User: The target is a YozE family protein from Geobacillus, possibly a single domain of it, and the binder is an antibody Fv. How does the starting design sit on it?

Target: MARSFYRYLLRFRHGCEEDPIVRFANGAYDDHSFPKGSADYEELSGYLEVHSDYLESMVLFDELWEQFLHEA

Starting design: VH: QVQLQQSGPGLVKPSQTLSLTCGISGDSVSSSGSEWNWLRQSPSRGLEWLGRTYYYDGWLNDYAVSMKSRITINPDTSRNQFSLQLNSVTPEDTAVYYCARHLLGSSLAPSDDKFVWGRGTLVTVSS VL: QSVLTQPPSASGTPGQRVTISCSGSSSNIGRFGVNWYQQVPGKPPKLLIYYSSKRPSGVSDRFSGSKSGTSASLAISGLQSEDEADYYCEALDSISVSPVFGGGTKLTVL

Backbone model:
């Protein structure tokens, strides 16, 4: 099955809800418009810069993106 | 309330496949936000998470890195259950195996229904 | 062995306060909250503390939790004989993206 950042992010929903990563994951899960099938950094980055009241910072996204690339 | 009923053989020979089933009442295996987990517990290693299956726009699996070469977890929507298969077992796989439901997506305090555990099944791997 | 480190045993007398430690790393306890489970022999674990310091409904306020840096602590005040059980800490780990557990602490009430 093709990997997507959304599928990777969903795995963090199991953590404690106060954590910024977990809040990001829960927010993305609840966000109907989230680009769930994307593995394209520019698409995800562009979306999150405009559409993310649940993402603490773009630094957090960039850190998770690097982890996503290395886990593959 | 959600309840889990485990079944499967308690004795498995080395090199064979360990196979367990967890029946679900009070929830659906395809329910949004529910994750269906297998764990095990032994005196030497304590509690270990093995993997899970869940339905988020299709069926998904996450497996522990140490187990992913040998493990399969499958849902069965027609019987409302999920299974564990662990291939090529050794005596080190002897443990009490638990199925568990984790309900996601709530920011409120967990209730008894957020983490529901089966009663456990002792599986002994021995010749 | 276990990813998180707990003392294998702890003890106290009725009425005393006992603490159980849980040590991890920056990829787990240092980044995520900690859950604690109580396990009575012959039974599955039961959630006791979530998000490092919160109690589910039905759990006595004699149980409390805290976290600092890469370590967490469970405290049991007013110790009772019914508290004799195994206690496990658990946290999400960002490297494995999976839950990791402590080895458990057997609490004996003298």

Reply: The structures and binding outcomes here are computed predictions, with no measured affinities behind them. Numbering is sequential along each chain.

The Fv covers the target's helical stretch from L10 to R13 and the loop after it. Heavy Y56 rests on target L10 and Y29, while heavy H102 and L104 meet target H14. Light F32, L92 and V97 gather around target F12, and light Y51 lies against target C16. Salt bridges join light R31 to target E63 and light K54 to target E18.

User: What does light G33S in CDR-L1 do?

Reply: Predicted binding is reduced. Light G33 grazes target C16, and with serine the complex cannot be placed reliably. There may be little room for a side chain beside this loop, but that is an inference. The starting design remains the incumbent.

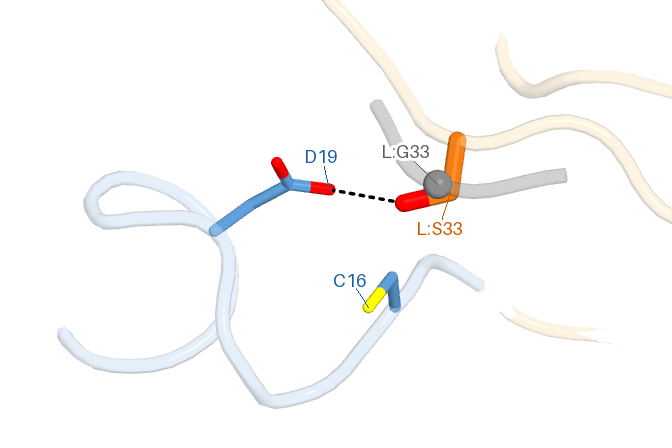
Light G33S near target C16 and D19, with the old side chain in gray, the new one in orange and target residues in blue. The close-ups each come from a single predicted structure, whose polar contacts are dashed; some don't hold up in repeat predictions, and the text doesn't count them.

User: How about heavy Y54R together with light V97I?

Reply: The pair gives a predicted gain and becomes the incumbent. In CDR-L3, light I97 keeps valine's contacts with target R11 and F12 and also reaches Y8, plausibly through its extra carbon. In CDR-H2, heavy R54 brushes target L10 and R11, where tyrosine has no lasting contact. Heavy R52 also gains a hydrogen bond to the target R11 backbone. Neither mutation can take sole credit.

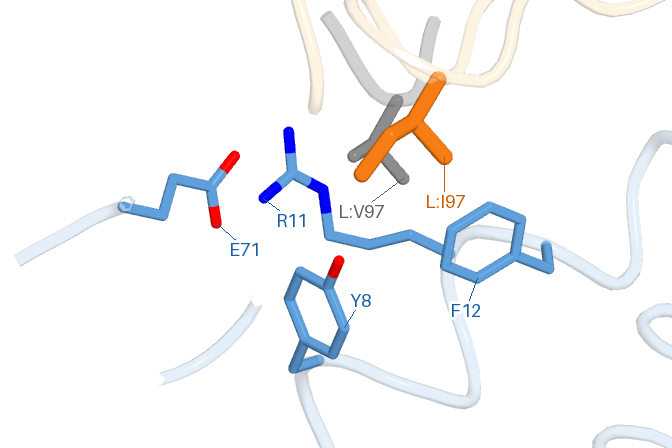
Light V97I with target Y8, R11, F12 and E71.

User: And heavy K114R in CDR-H3?

Reply: It is predicted to be deleterious, so the lysine stays. Heavy K114 forms a salt bridge with target E17, whereas the arginine candidate has no dependable pose. The charge is conserved, so the broader end of arginine may fit poorly.

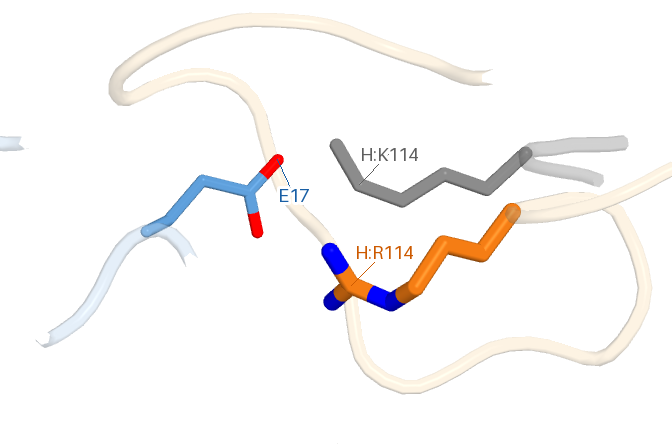
Heavy K114R near target E17, with the candidate overlaid on the incumbent's pose.

User: What happens with heavy D57G in CDR-H2?

Reply: Predicted binding is essentially unchanged, and the incumbent stands. Heavy D57 only skims target R7, and glycine makes no persistent contact. The Fv also adopts a different pose, so this says little about the aspartate's value in the original one.

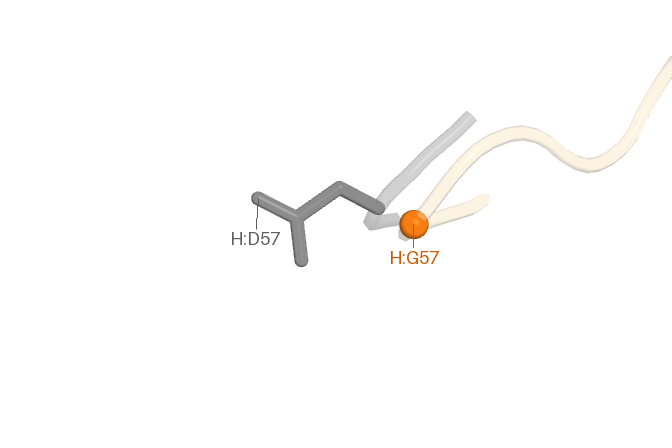
Heavy D57G, with the old binder overlaid on the new pose and no target residue near enough to draw.

User: What about heavy R54F?

Reply: That brings a predicted loss and is not kept. Arginine's light contact with target L10 and R11 disappears, although heavy H102 gains a hydrogen bond to target H14. A long, flexible, polar side chain may suit this spot better than a rigid ring.

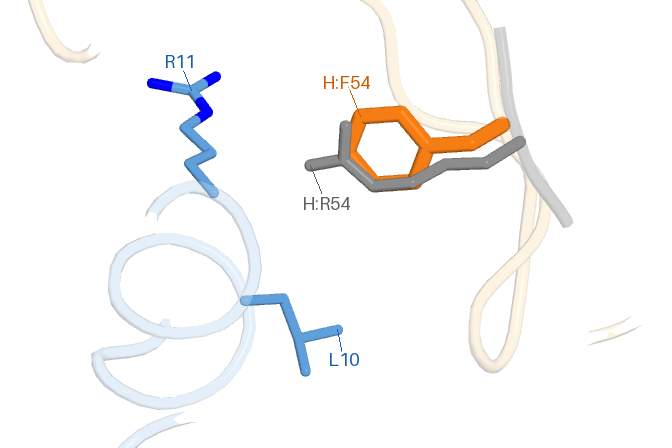
Heavy R54F with target L10 and R11.

User: How does light Y51K in CDR-L2 fare?

Reply: The predicted loss is large, and the tyrosine stays. Light Y51 lies across target C16, E18 and D19, while lysine yields no trustworthy pose. A positive charge looks attractive beside an acidic loop, but the broad face of the ring probably matters more.

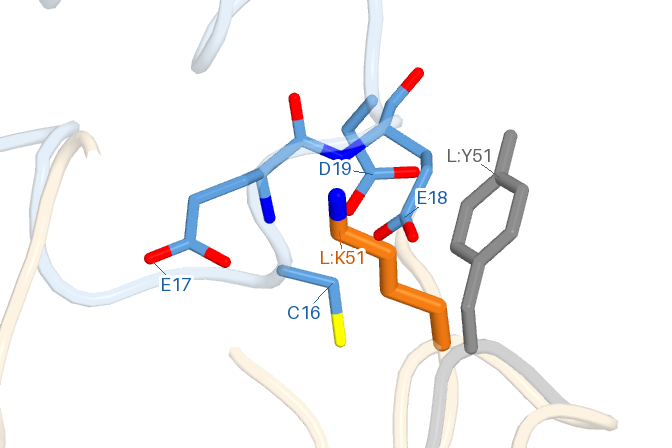
Light Y51K near target C16, E17, E18 and D19, with the candidate overlaid on the incumbent's pose.

User: And light S94V in CDR-L3?

Reply: Predicted binding is improved, making this the incumbent. Serine only grazes target F12 and Q67, whereas valine settles against F12. Covering that aromatic ring with a nonpolar side chain likely outweighs the contact lost between light L92 and target G15.

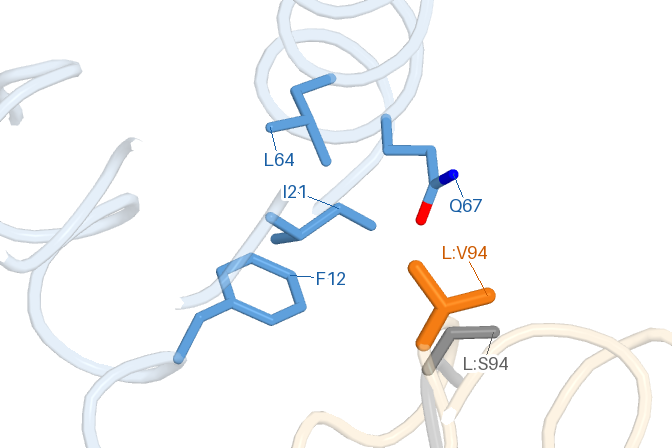
Light S94V with target F12, I21, L64 and Q67.

User: What comes of heavy Y56D with heavy G58S, both in CDR-H2?

Reply: Together they are predicted to be beneficial, and both carry forward. Heavy D56 gives up tyrosine's packing and hydrogen bonds with target Y6 and K36, but still meets L10 and Y29 and forms a salt bridge with R13. Heavy S58 hydrogen-bonds to target R7, which glycine hardly reaches.

Heavy D57 loses a backbone hydrogen bond to target R7 and gains a salt bridge with K36, while light Y51 gains a hydrogen bond to the target E18 backbone. Acidic and polar groups plausibly suit this basic face, even though heavy R54 now sits near the like charge of target R13. The two mutations' shares cannot be separated.

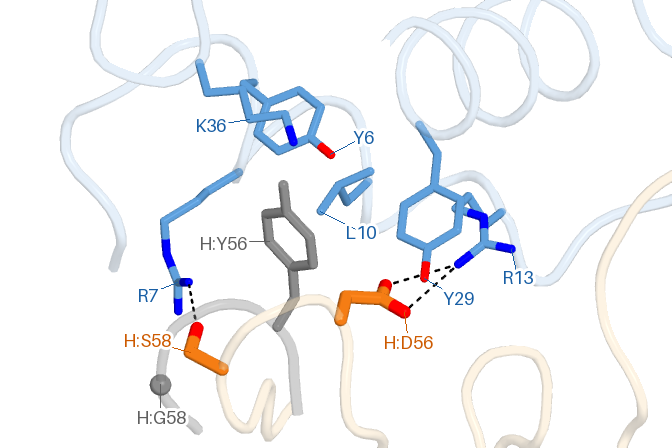
Heavy Y56D and G58S with target Y6, R7, L10, R13, Y29 and K36.

User: Suppose heavy S32T in CDR-H1 is combined with heavy R54F?

Reply: Predicted binding is reduced, and neither is kept. Threonine brushes target Y29 just as serine does. Heavy F54 removes the like charge near target R13, but loses arginine's hydrogen bond to the L10 backbone and only skims R7 and L10. The heavy D56 salt bridge with target R13 also goes, as does heavy E35's hold on target H14. R54F is the likelier cause, given its predicted loss alone.

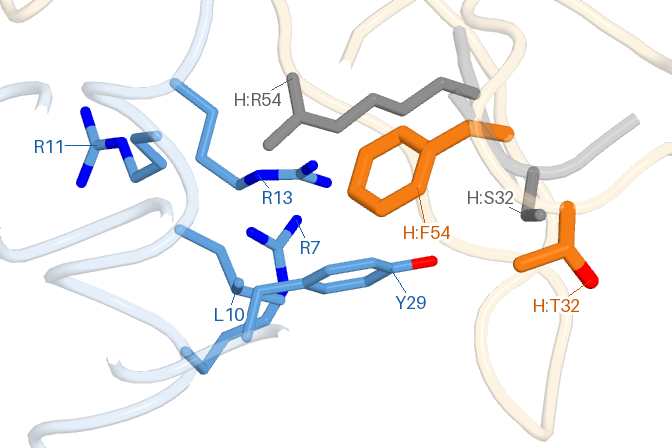
Heavy R54F and S32T with target R7, L10, R11, R13 and Y29.

User: And heavy S32T with heavy L60I?

Reply: The pair is predicted to be neutral, so the incumbent holds. Heavy T32 again grazes target Y29. In CDR-H2, isoleucine gives up leucine's packing on target L10 and just reaches R7. Heavy R54's hydrogen bond and the salt bridges from heavy D56 and D57 vanish too. The contacts do not explain why this costs so little.

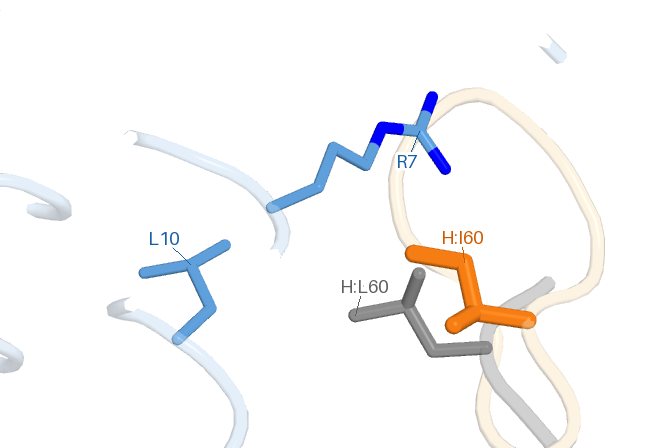
Heavy L60I with target R7 and L10.

User: What do heavy S34L in CDR-H1 and heavy L104G in CDR-H3 do?

Reply: They cause a large predicted loss and are dropped. Heavy position 34 has no steady contact with either side chain. Heavy L104 rests on target R13, while glycine scarcely reaches R13 and H14. Heavy H102 loses its hydrogen bond to the target H14 backbone, and heavy K114 its salt bridge with target E17. Removing leucine probably leaves a gap, though S34L could also disturb the antibody's own packing.

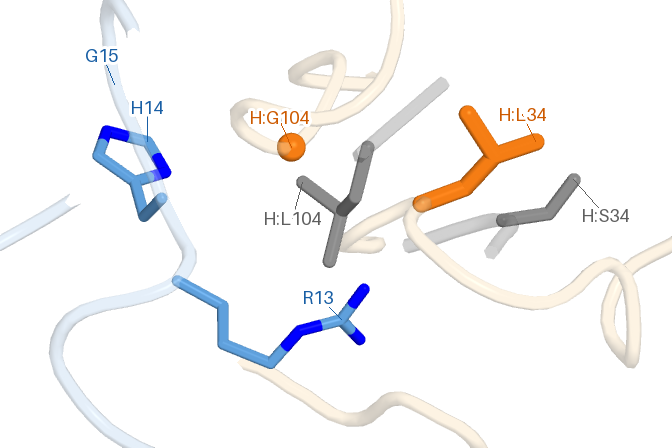
Heavy L104G and S34L with target R13, H14 and G15.

User: How about heavy G105D in CDR-H3 with light P99A in CDR-L3?

Reply: This candidate shows a predicted loss and is set aside. Heavy G105 skims target E17 and N26, light P99 sits against target H14, and neither replacement keeps a stable contact. Light F32 also leaves target V22, although heavy D57 gains a hydrogen bond to target Y6. Either an acid near target E17 or the missing proline ring could be responsible.

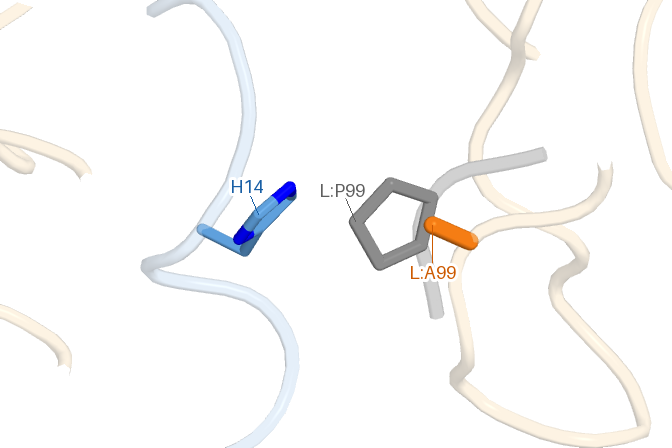
Light P99A with target H14.

User: What does heavy H102Y in CDR-H3 change?

Reply: It produces a predicted gain and becomes the incumbent. Tyrosine still packs against target H14, but the hydrogen bond moves from the H14 backbone to that of G15, consistent with its longer reach. New packing joins heavy D56 to target R13, light Y50 to target C16 and light L92 to target H14. This snugger fit seems to offset losing the heavy K114 salt bridge with target E17 and light F32's contact with target V22.

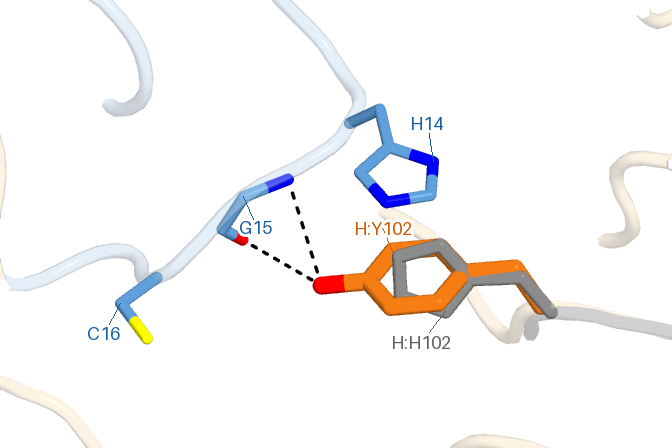
Heavy H102Y with target H14, G15 and C16.

User: And heavy L104G with light G33A?

Reply: Predicted binding is sharply reduced, so neither is adopted. Light A33 keeps glycine's backbone hydrogen bond to target D19, but heavy G104 only brushes target R13 and N26. Heavy E35 loses its hydrogen bond to target H14, and heavy D56 and L60 their packing on target R13 and L10. New hydrogen bonds from heavy S32 to target Y29 and the heavy G105 backbone to target N26 do not compensate. Both L104G candidates suggest the leucine matters, though neither isolates it.

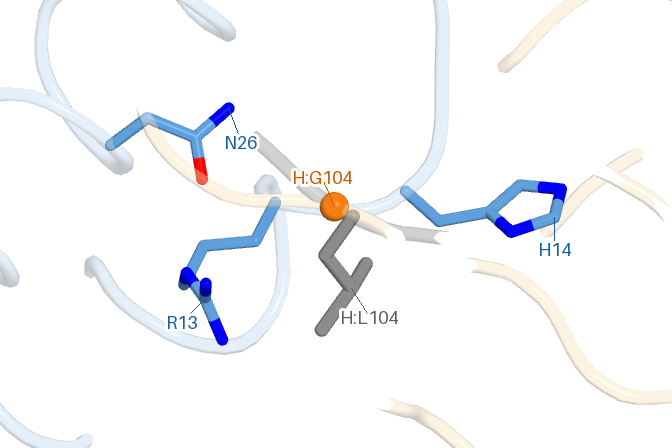
Heavy L104G with target R13, H14 and N26.

User: What if light G33A is paired with heavy R54F?

Reply: The pair is predicted to be strongly deleterious, and the incumbent stays. Heavy F54 loses arginine's hydrogen bond to the target L10 backbone and its packing on R13. Heavy D56 lets go of target R13, and heavy L60 of target L10. Light A33 keeps its bond to target D19 and adds contact with C16, while light F32 regains target V22. The weakened CDR-H2 contacts offer one explanation, but alanine may contribute, since serine there is also predicted to be deleterious.

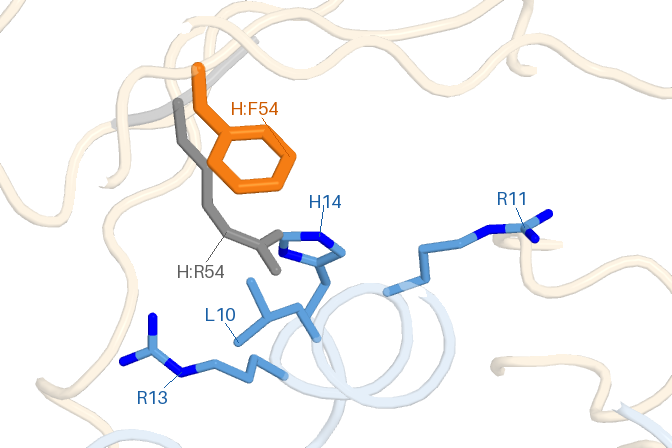
Heavy R54F with target L10, R11, R13 and H14.

User: How do heavy S32T and heavy G33D in CDR-H1 fare?

Reply: Predicted binding is about the same, and the incumbent is retained. Threonine, like serine, grazes target R13 and Y29, and neither residue at heavy 33 holds a contact. Heavy D56 and L60 lose packing on target R13 and L10 at no evident cost. Both mutated positions appear peripheral.

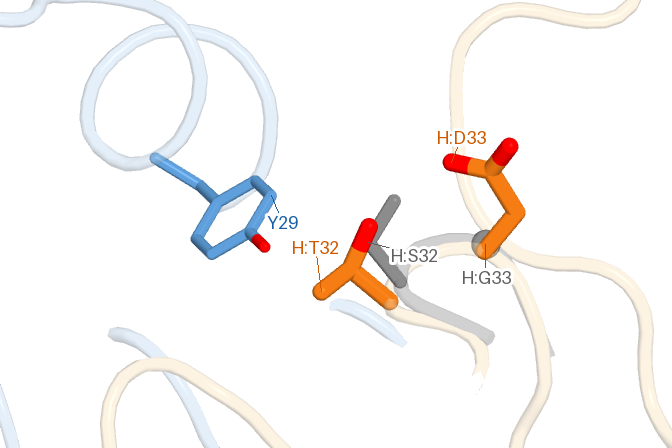
Heavy S32T and G33D with target Y29.

User: Which design comes out best, and what does this target want from a binder?

Reply: The best carries heavy Y54R, Y56D, G58S and H102Y with light S94V and V97I. Its interface is modelled confidently, and its predicted binding is greatly improved over the start.

Final design: VH: QVQLQQSGPGLVKPSQTLSLTCGISGDSVSSSGSEWNWLRQSPSRGLEWLGRTRYDDSWLNDYAVSMKSRITINPDTSRNQFSLQLNSVTPEDTAVYYCARYLLGSSLAPSDDKFVWGRGTLVTVSS VL: QSVLTQPPSASGTPGQRVTISCSGSSSNIGRFGVNWYQQVPGKPPKLLIYYSSKRPSGVSDRFSGSKSGTSASLAISGLQSEDEADYYCEALDVISISPVFGGGTKLTVL

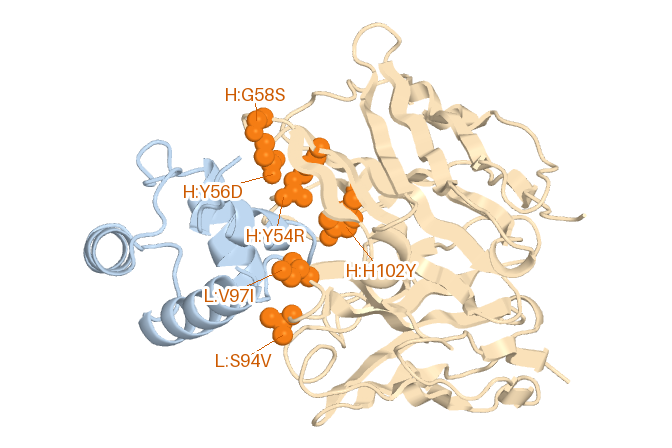
The whole final complex, with the target in pale blue, the binder in pale orange and side chains that differ from the start as orange spheres.

The predictions favor nonpolar cover for target F12, supplied by light F32, V94 and I97. Along the target loop from H14 to D19, they favor tyrosines at heavy 102 and light 51, which both pack and hydrogen-bond to its backbone.

On the basic face, they favor polar and acidic groups: heavy S58 at target R7, heavy D62 at target R11, heavy D56 at target R13 and heavy D57 at target K36. Heavy R52 and R54 bond to the target backbone there, and heavy L104 adds bulk against target R13. Light R31 and K54 pair with target E63 and E18.

The predictions argue against phenylalanine at heavy 54, lysine at light 51, arginine at heavy 114 and serine in place of light G33. On evidence from paired mutations only, they also discourage alanine at light 33, glycine at heavy 104, and heavy G105D with light P99A. Charge alone is a poor guide here, because shape and backbone hydrogen bonds appear to count as well.